Engineer: The target is the phosphohistidine phosphatase SixA, from the Terrabacteria group: MRLYLLRHGKAEERAAWHGDDASRPLTAAGEEEVRREAEALHALGLAPDVIVTSPLARARRTAEIVSAGLGLEGRLVEDARLAPGFDVARLEQLAAAHGAPESLMVVGHEPDFSETIGALIGGGDVAMRKGGLARVDVTGFVAGGGRLVWLLPPSLLQGR

The starting design is a 79-residue minibinder: MDGYRIKESLLFESAEINGQKYFFPIYRVTDKEDGKIRILFARWDPETQEFEPVELFPADTSVEEARERGLAALRELLR

Backbone model:
């Protein structure tokens, strides 16, 4: 399975947010950066069969922008397994619940995604930025059952 | 990329070369052969949807130097 792990974009600072954490939104700058990322992902030809998002507002909004930029709005679904506390066991359950697709994009949170990637590749440190995207090829939902194929930062920086 | 373990994405950009758009990351990687940290310039392969290594640099190479020298290597490869 080709697994794409997308960390939500830049959100309002937690310490400065007075509402419920689940409702903490992307910043305006965060939304714009995710739109540029979606354009770059479209130019790369990415077309996940299913896009699954955490129900938290910052992740859902990230997934909405990316699915729209890819022309894949009909492939976007929400799953509470992607809320904070996501791990390899929840990944396996989530993949099965959504038809074990050949390619799956999940939109969620740190540190869960770096820890999940680390477990799948048999250890190691992977640094994911807000709005960052990783591809992991998964042959088994166990330690060492994945290969980190690539890692993208949250924005495409044009050459000069 | 099978010879490297990606630790960090330092840059992801595009450049137009001979009227075509090319995507390239710059990675900090562990070289699996000797366990050393290096800076890797790669290019996107749209057919495989993976990155192909282009040029490798010492760990202390700046992102800007890796970008300049990596693009020069890519232009030479495409000639």
């Amino acid at each position: 399975m080709r697994l794409y792990l997308l960390r939500h974009g830049k959100a309002e600072e937690r310490a400065a947010w007075h509402g419920d954490d689940a409702s903490r939104p992307l910043t305006a700058a965060g939304e714009e950066e995710v739109r540029r990322e979606a354009e770059a992902l479209h130019a790369l030809g990415l077309a996940p069969d299913v896009i699954v998002t955490s129900p938290l507002a910052r992740a859902r909004r990230t997934a909405e922008i990316v699915s729209a930029g890819l022309g894949l709005e009909g492939r976007l679904v929400e799953d509470a397994r992607l809320a904070p506390g996501f791990d390899v066991a929840r990944l396996e359950q989530l993949a099965a619940a959504h038809g074990a697709p050949e390619s799956l994009m999940v939109v969620g949170h740190e540190p869960d995604f770096s820890e999940t990637i680390g477990a799948l590749i048999g250890g190691g440190d992977v640094a994911m930025r807000k709005g960052g995207l990783a591809r992991v090829d998964v042959t088994g939902f166990v330690a060492g059952g994945g290969r980190l194929v690539w890692l993208l930062p949250p924005s495409l920086l044009q050459g000069r | 990329m099978d010879g490297y373990r990606i630790k960090e994405s330092l840059l992801f950009e595009s450049a137009e070369i001979n009227g075509q758009k090319y995507f390239f990351p710059i990675y900090r990687v562990t070289d699996k052969e000797d366990g050393k940290i290096r800076i890797l310039f790669a290019r996107w392969d749209p057919e495989t949807q993976e990155f192909e290594p282009v040029e490798l640099f010492p760990a202390d190479t700046s992102v800007e130097e890796a970008r300049e020298r990596g693009l020069a290597a890519l232009r030479e490869l495409l000639r």

Where do they meet?

Analyst: Mainly along the target's strand from R147 to L152, the loop that follows, and helix residue L44. The binder lays its own strands against this largely hydrophobic surface. All structures and outcomes here are computed rather than measured, so they may be mistaken.

Engineer: The first round is Y27L, in binder strand 2. What does the tyrosine do, and how does leucine compare?

Analyst: Y27 rests against target L151 and hydrogen-bonds to its backbone. The mutation ranks worse, so the starting design remains the current lead. Leucine only grazes L151, and probably suffers from lacking both the ring's reach and the hydroxyl.

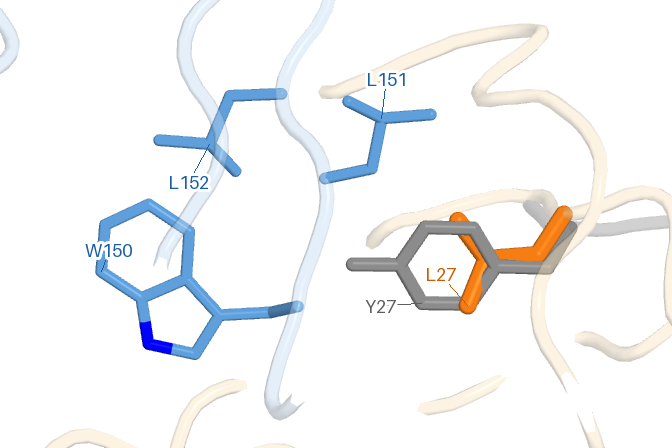
Y27L near target W150, L151 and L152, with the old side chain gray, the new one orange and target residues blue. Here and below, any dashes link polar atoms that lie close in one sampled model; the description keeps to bonds found in a majority of the models.

Engineer: What about F12A, in strand 1?

Analyst: Binder F12 sits among target L44, L152, P153 and L156, with a backbone hydrogen bond to L157. Alanine is expected to reduce affinity, and F12 stays. Only the P153 and L156 contacts survive, and binder E13 and F23 also lose contacts. A methyl group likely leaves this hydrophobic patch underfilled.

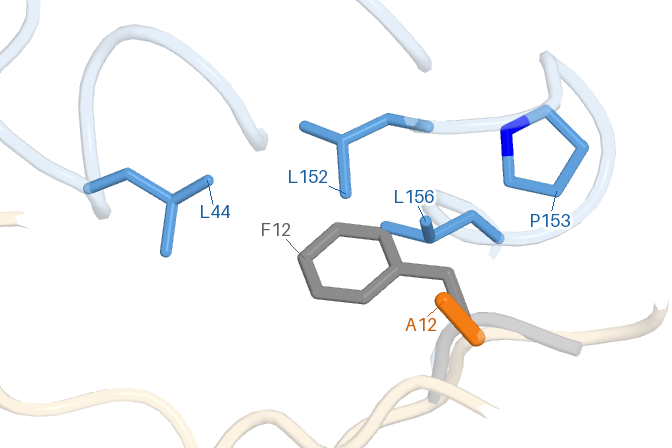
F12A with target L44, L152, P153 and L156.

Engineer: And I6S, on the same strand?

Analyst: The isoleucine lies against target W150 and L151. Serine ranks far worse and is dropped. The binder can no longer be placed reliably, so there are no new contacts to interpret. Plausibly, a small polar side chain removes a hydrophobic anchor.

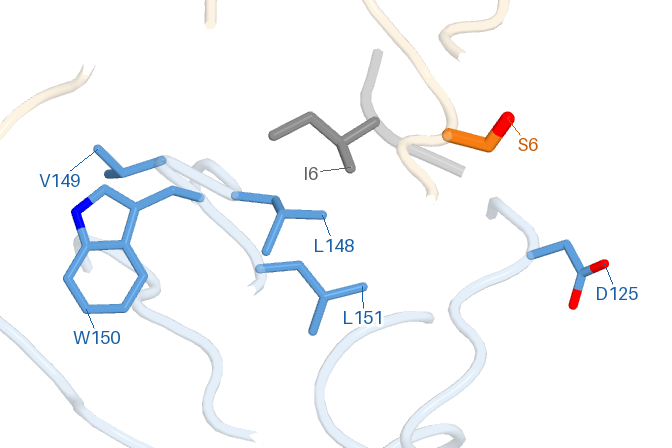
I6S beside target D125 and L148 through L151.

Engineer: How does T48V fare, in a binder loop?

Analyst: T48 only brushes target R135. The ranking is essentially unchanged, and threonine stays. Valine is just as peripheral, which suggests that trading a hydroxyl for a methyl matters little here.

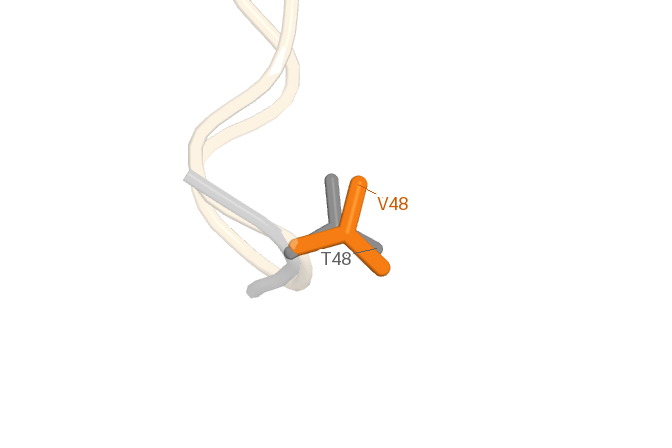
T48V, with no target residue close enough to be drawn.

Engineer: Next is F51V, in strand 4.

Analyst: The phenylalanine contacts target W150 and L152. This mutation is expected to help, and it enters the current lead. Valine keeps W150 and gives up L152. Binder F23 trades target A43 for L157, binder Q49 gains a hydrogen bond to the backbone of target L44, and binder E13 leaves target L157. A smaller side chain may let its neighbours settle more favorably.

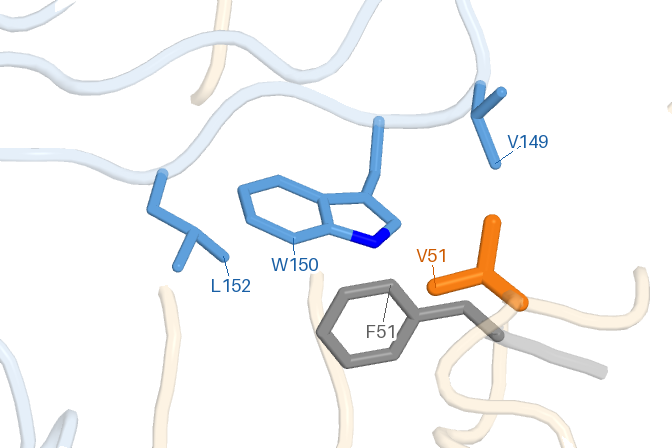
F51V alongside target V149, W150 and L152.

Engineer: What happens with S9A, back in strand 1?

Analyst: In the current lead, S9 touches target L151, L152 and P153 and hydrogen-bonds to the L151 backbone. Alanine ranks better and is carried forward with F51V. It meets the same residues without the hydrogen bond. In such nonpolar surroundings, burying a hydroxyl probably costs more than that bond repays.

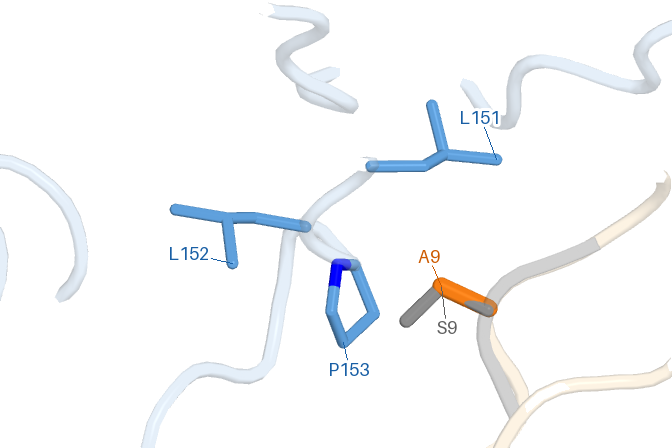
S9A next to target L151, L152 and P153.

Engineer: What does Q49M do in strand 4?

Analyst: Binder Q49 hydrogen-bonds to the backbone of target L44 and G45, while its own backbone bonds to target R135 and W150. Methionine ranks about the same and is not adopted. Only the bond to W150 remains, so the others may offer little over bonding to water.

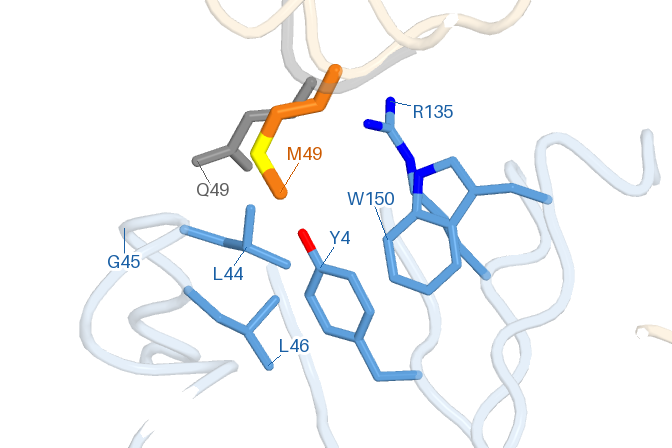
Q49M among target Y4, L44, G45, L46, R135 and W150.

Engineer: The next round returns to position 6 with I6V.

Analyst: Binder I6 still leans on target W150 and L151. Valine is expected to hurt, so isoleucine stays. V6 meets target L148 and L151. Binder K7 gains contact with target D125 and binder E8 forms a salt bridge with target R129, while binder Q49 loses its bonds to target L44 and G45. The shorter side chain may fill the site less well, though these mixed changes leave the cause uncertain.

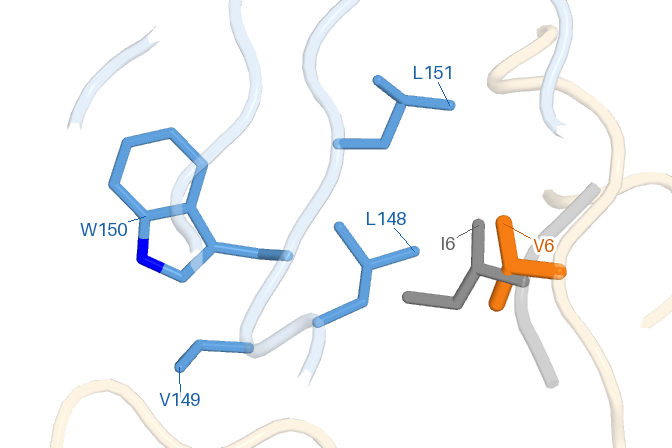
I6V against target L148, V149, W150 and L151.

Engineer: And E8Q, which removes a charge from strand 1?

Analyst: E8 has only glancing contact with target A127 and L151. The predicted result is a large loss of affinity, and the current lead stands. The binder shifts, bringing Q8 against target D125. Binder K7 loses its salt bridge to D125 and bonds to the backbone of target I121 and G123, while binder I6 leaves target W150 and L151 for L148. The negative charge may help hold the strand in position despite making little direct contact.

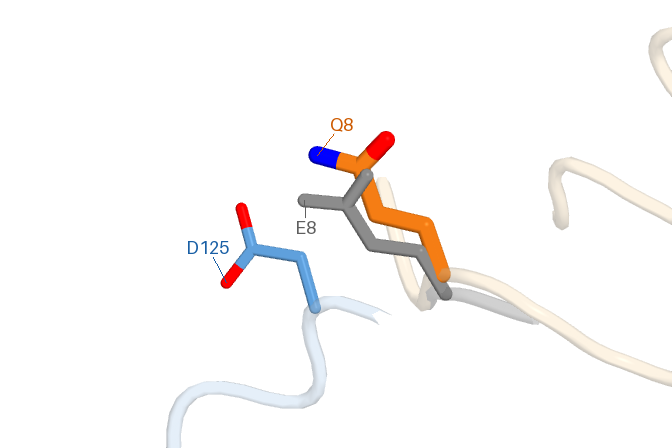
E8Q near target D125, with the old binder laid onto the new pose.

Engineer: How about P25L, in strand 2?

Analyst: The proline has no consistent contact with the target. Leucine is expected to enhance affinity, and it joins the current lead. It reaches target L152. Binder I6 moves from target W150 to L148, binder K7 settles against target D125, and binder Q49 exchanges its bonds to target L44 and G45 for one to R135. The added hydrophobic contact is a likely reason, and leucine also suits a strand better than proline.

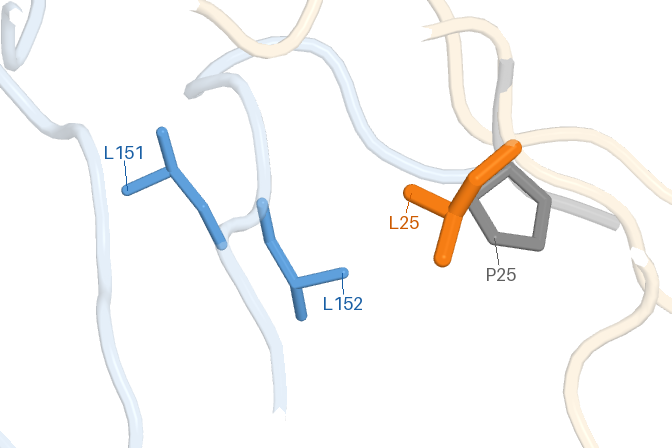
P25L with target L151 and L152.

Engineer: What comes of L11F, in strand 1?

Analyst: Binder L11 just skims target P153. The ranking hardly moves, so leucine is retained. Phenylalanine engages P153 no more closely, although binder E13 gains contacts with target L157 and Q158. The extra bulk seems to fall outside the interface.

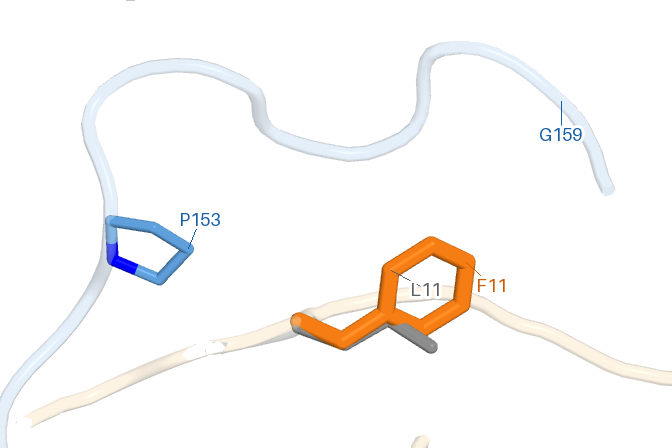
L11F near target P153 and G159.

Engineer: And next door, F12H?

Analyst: Binder F12 now nestles among target L44, L152, P153, L156 and L157, with its backbone bond to L157. Histidine ranks far worse and is discarded. It loses L44, L156 and the backbone bond. A smaller, more polar ring is probably a poor match for this leucine-rich patch.

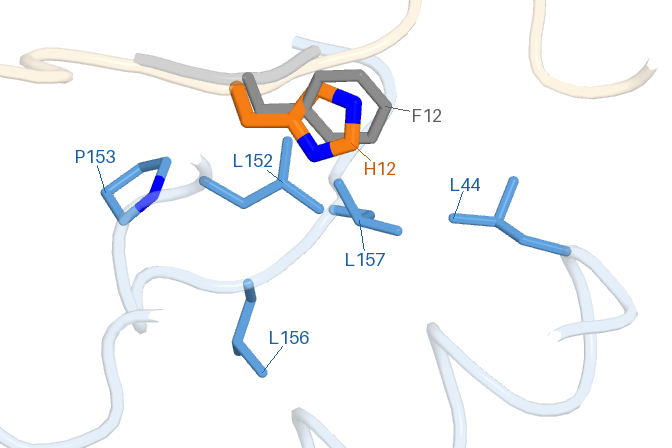
F12H amid target L44, L152, P153, L156 and L157.

Engineer: What does I6W change?

Analyst: In the current lead, I6 contacts target L148 and L151. Tryptophan is expected to reduce affinity, so I6 stays. The indole spreads across target L148 through L151, but binder L25 loses target L152. Its bulk may disturb the neighbouring fit. Taken with serine and valine, this suggests the site prefers a hydrophobic side chain of isoleucine's size.

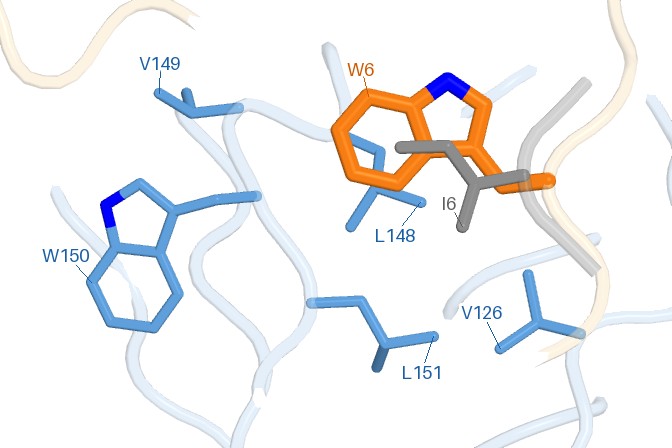
I6W beside target V126 and L148 through L151.

Engineer: How does V51W turn out in strand 4?

Analyst: Binder V51 now sits lightly against target V149 and W150. Tryptophan is expected to hurt greatly, and valine is kept. W51 engages target W150 and L152, and other binder residues gain contacts around target L44. However, binder I6 loses target L148, and binder K7 loses target D125, salt bridge included. A large ring here may tilt the binder, which would also fit valine outranking phenylalanine.

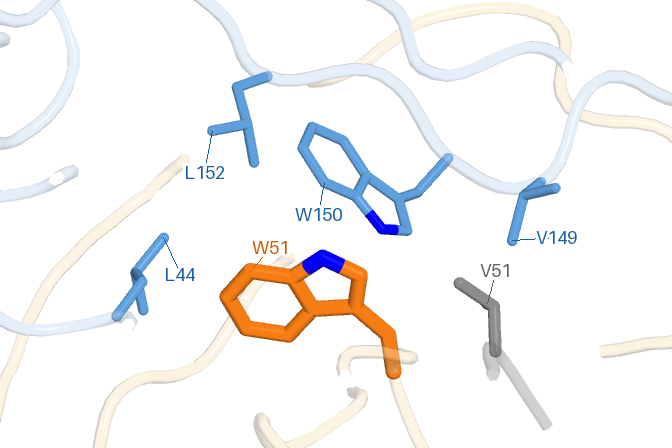
V51W with target L44, V149, W150 and L152.

Engineer: What about E13W, in strand 1?

Analyst: The glutamate lies against target R160. No real change in affinity is expected, and E13 remains. Tryptophan runs along target L157, Q158 and G159 instead. This stretch near the chain's end may be too exposed or mobile to reward extra contact.

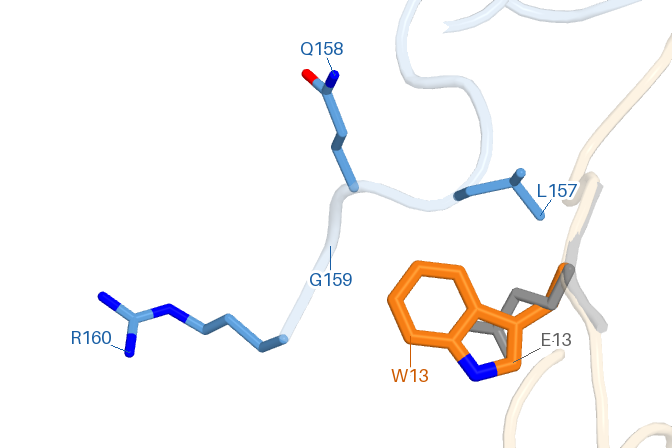
E13W along target L157, Q158, G159 and R160.

Engineer: And F12Y, which adds a hydroxyl to the ring?

Analyst: Binder F12 still contacts target L44, L152, P153, L156 and L157, and bonds to the L157 backbone. With tyrosine the design ranks far worse, leaving the current lead unchanged. Y12 loses L44 and L157, including the backbone bond, and binder F23 also loses target L157. Contacts around binder Q49 and E50 rearrange, putting E50 near the like-charged target D137. The patch probably cannot accommodate the hydroxyl's length and polarity.

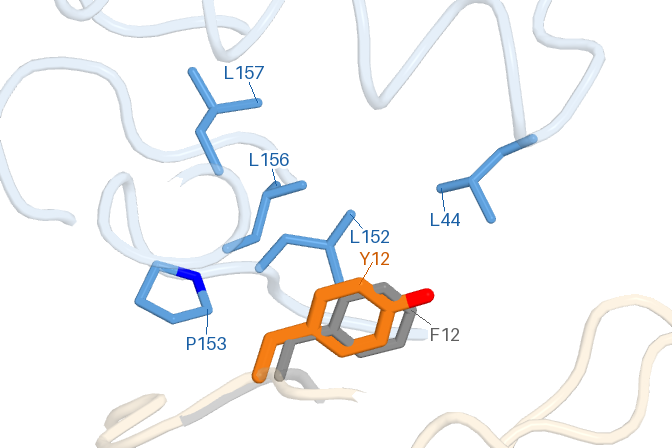
F12Y among target L44, L152, P153, L156 and L157.

Engineer: Which design comes out best overall?

Analyst: The one carrying F51V, S9A and P25L. It ranks far better than the start, and its interface is predicted with confidence. Its sequence is: MDGYRIKEALLFESAEINGQKYFFLIYRVTDKEDGKIRILFARWDPETQEVEPVELFPADTSVEEARERGLAALRELLR

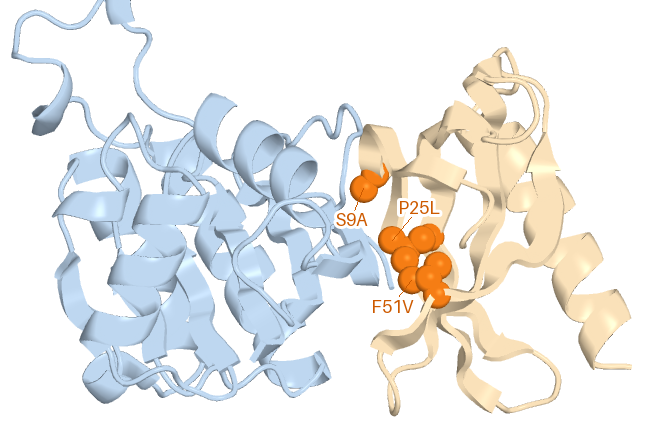
The final complex, with the target pale blue, the binder pale orange and the side chains changed by S9A, P25L and F51V as orange spheres.

Engineer: So what does this target want from a binder?

Analyst: The predictions favor closely sized hydrophobic side chains over the target's L148 to L157 stretch and L44. On the binder, that means phenylalanine at 12, isoleucine at 6, alanine at 9, leucine at 25 and a compact valine at 51. They also favor tyrosine at 27, which reaches the backbone of target L151, and glutamate at 8, which may preserve the pose in which binder K7 pairs with target D125 and A127.

Binder positions 11, 13, 48 and 49 appear indifferent to the mutations tried. What the predictions disfavor is a small or more polar residue at 12, a smaller or much larger one at 6, glutamine at 8, leucine at 27, and an aromatic ring at 51. Extra contact at one position appears to be a poor trade when it displaces the rest of the interface.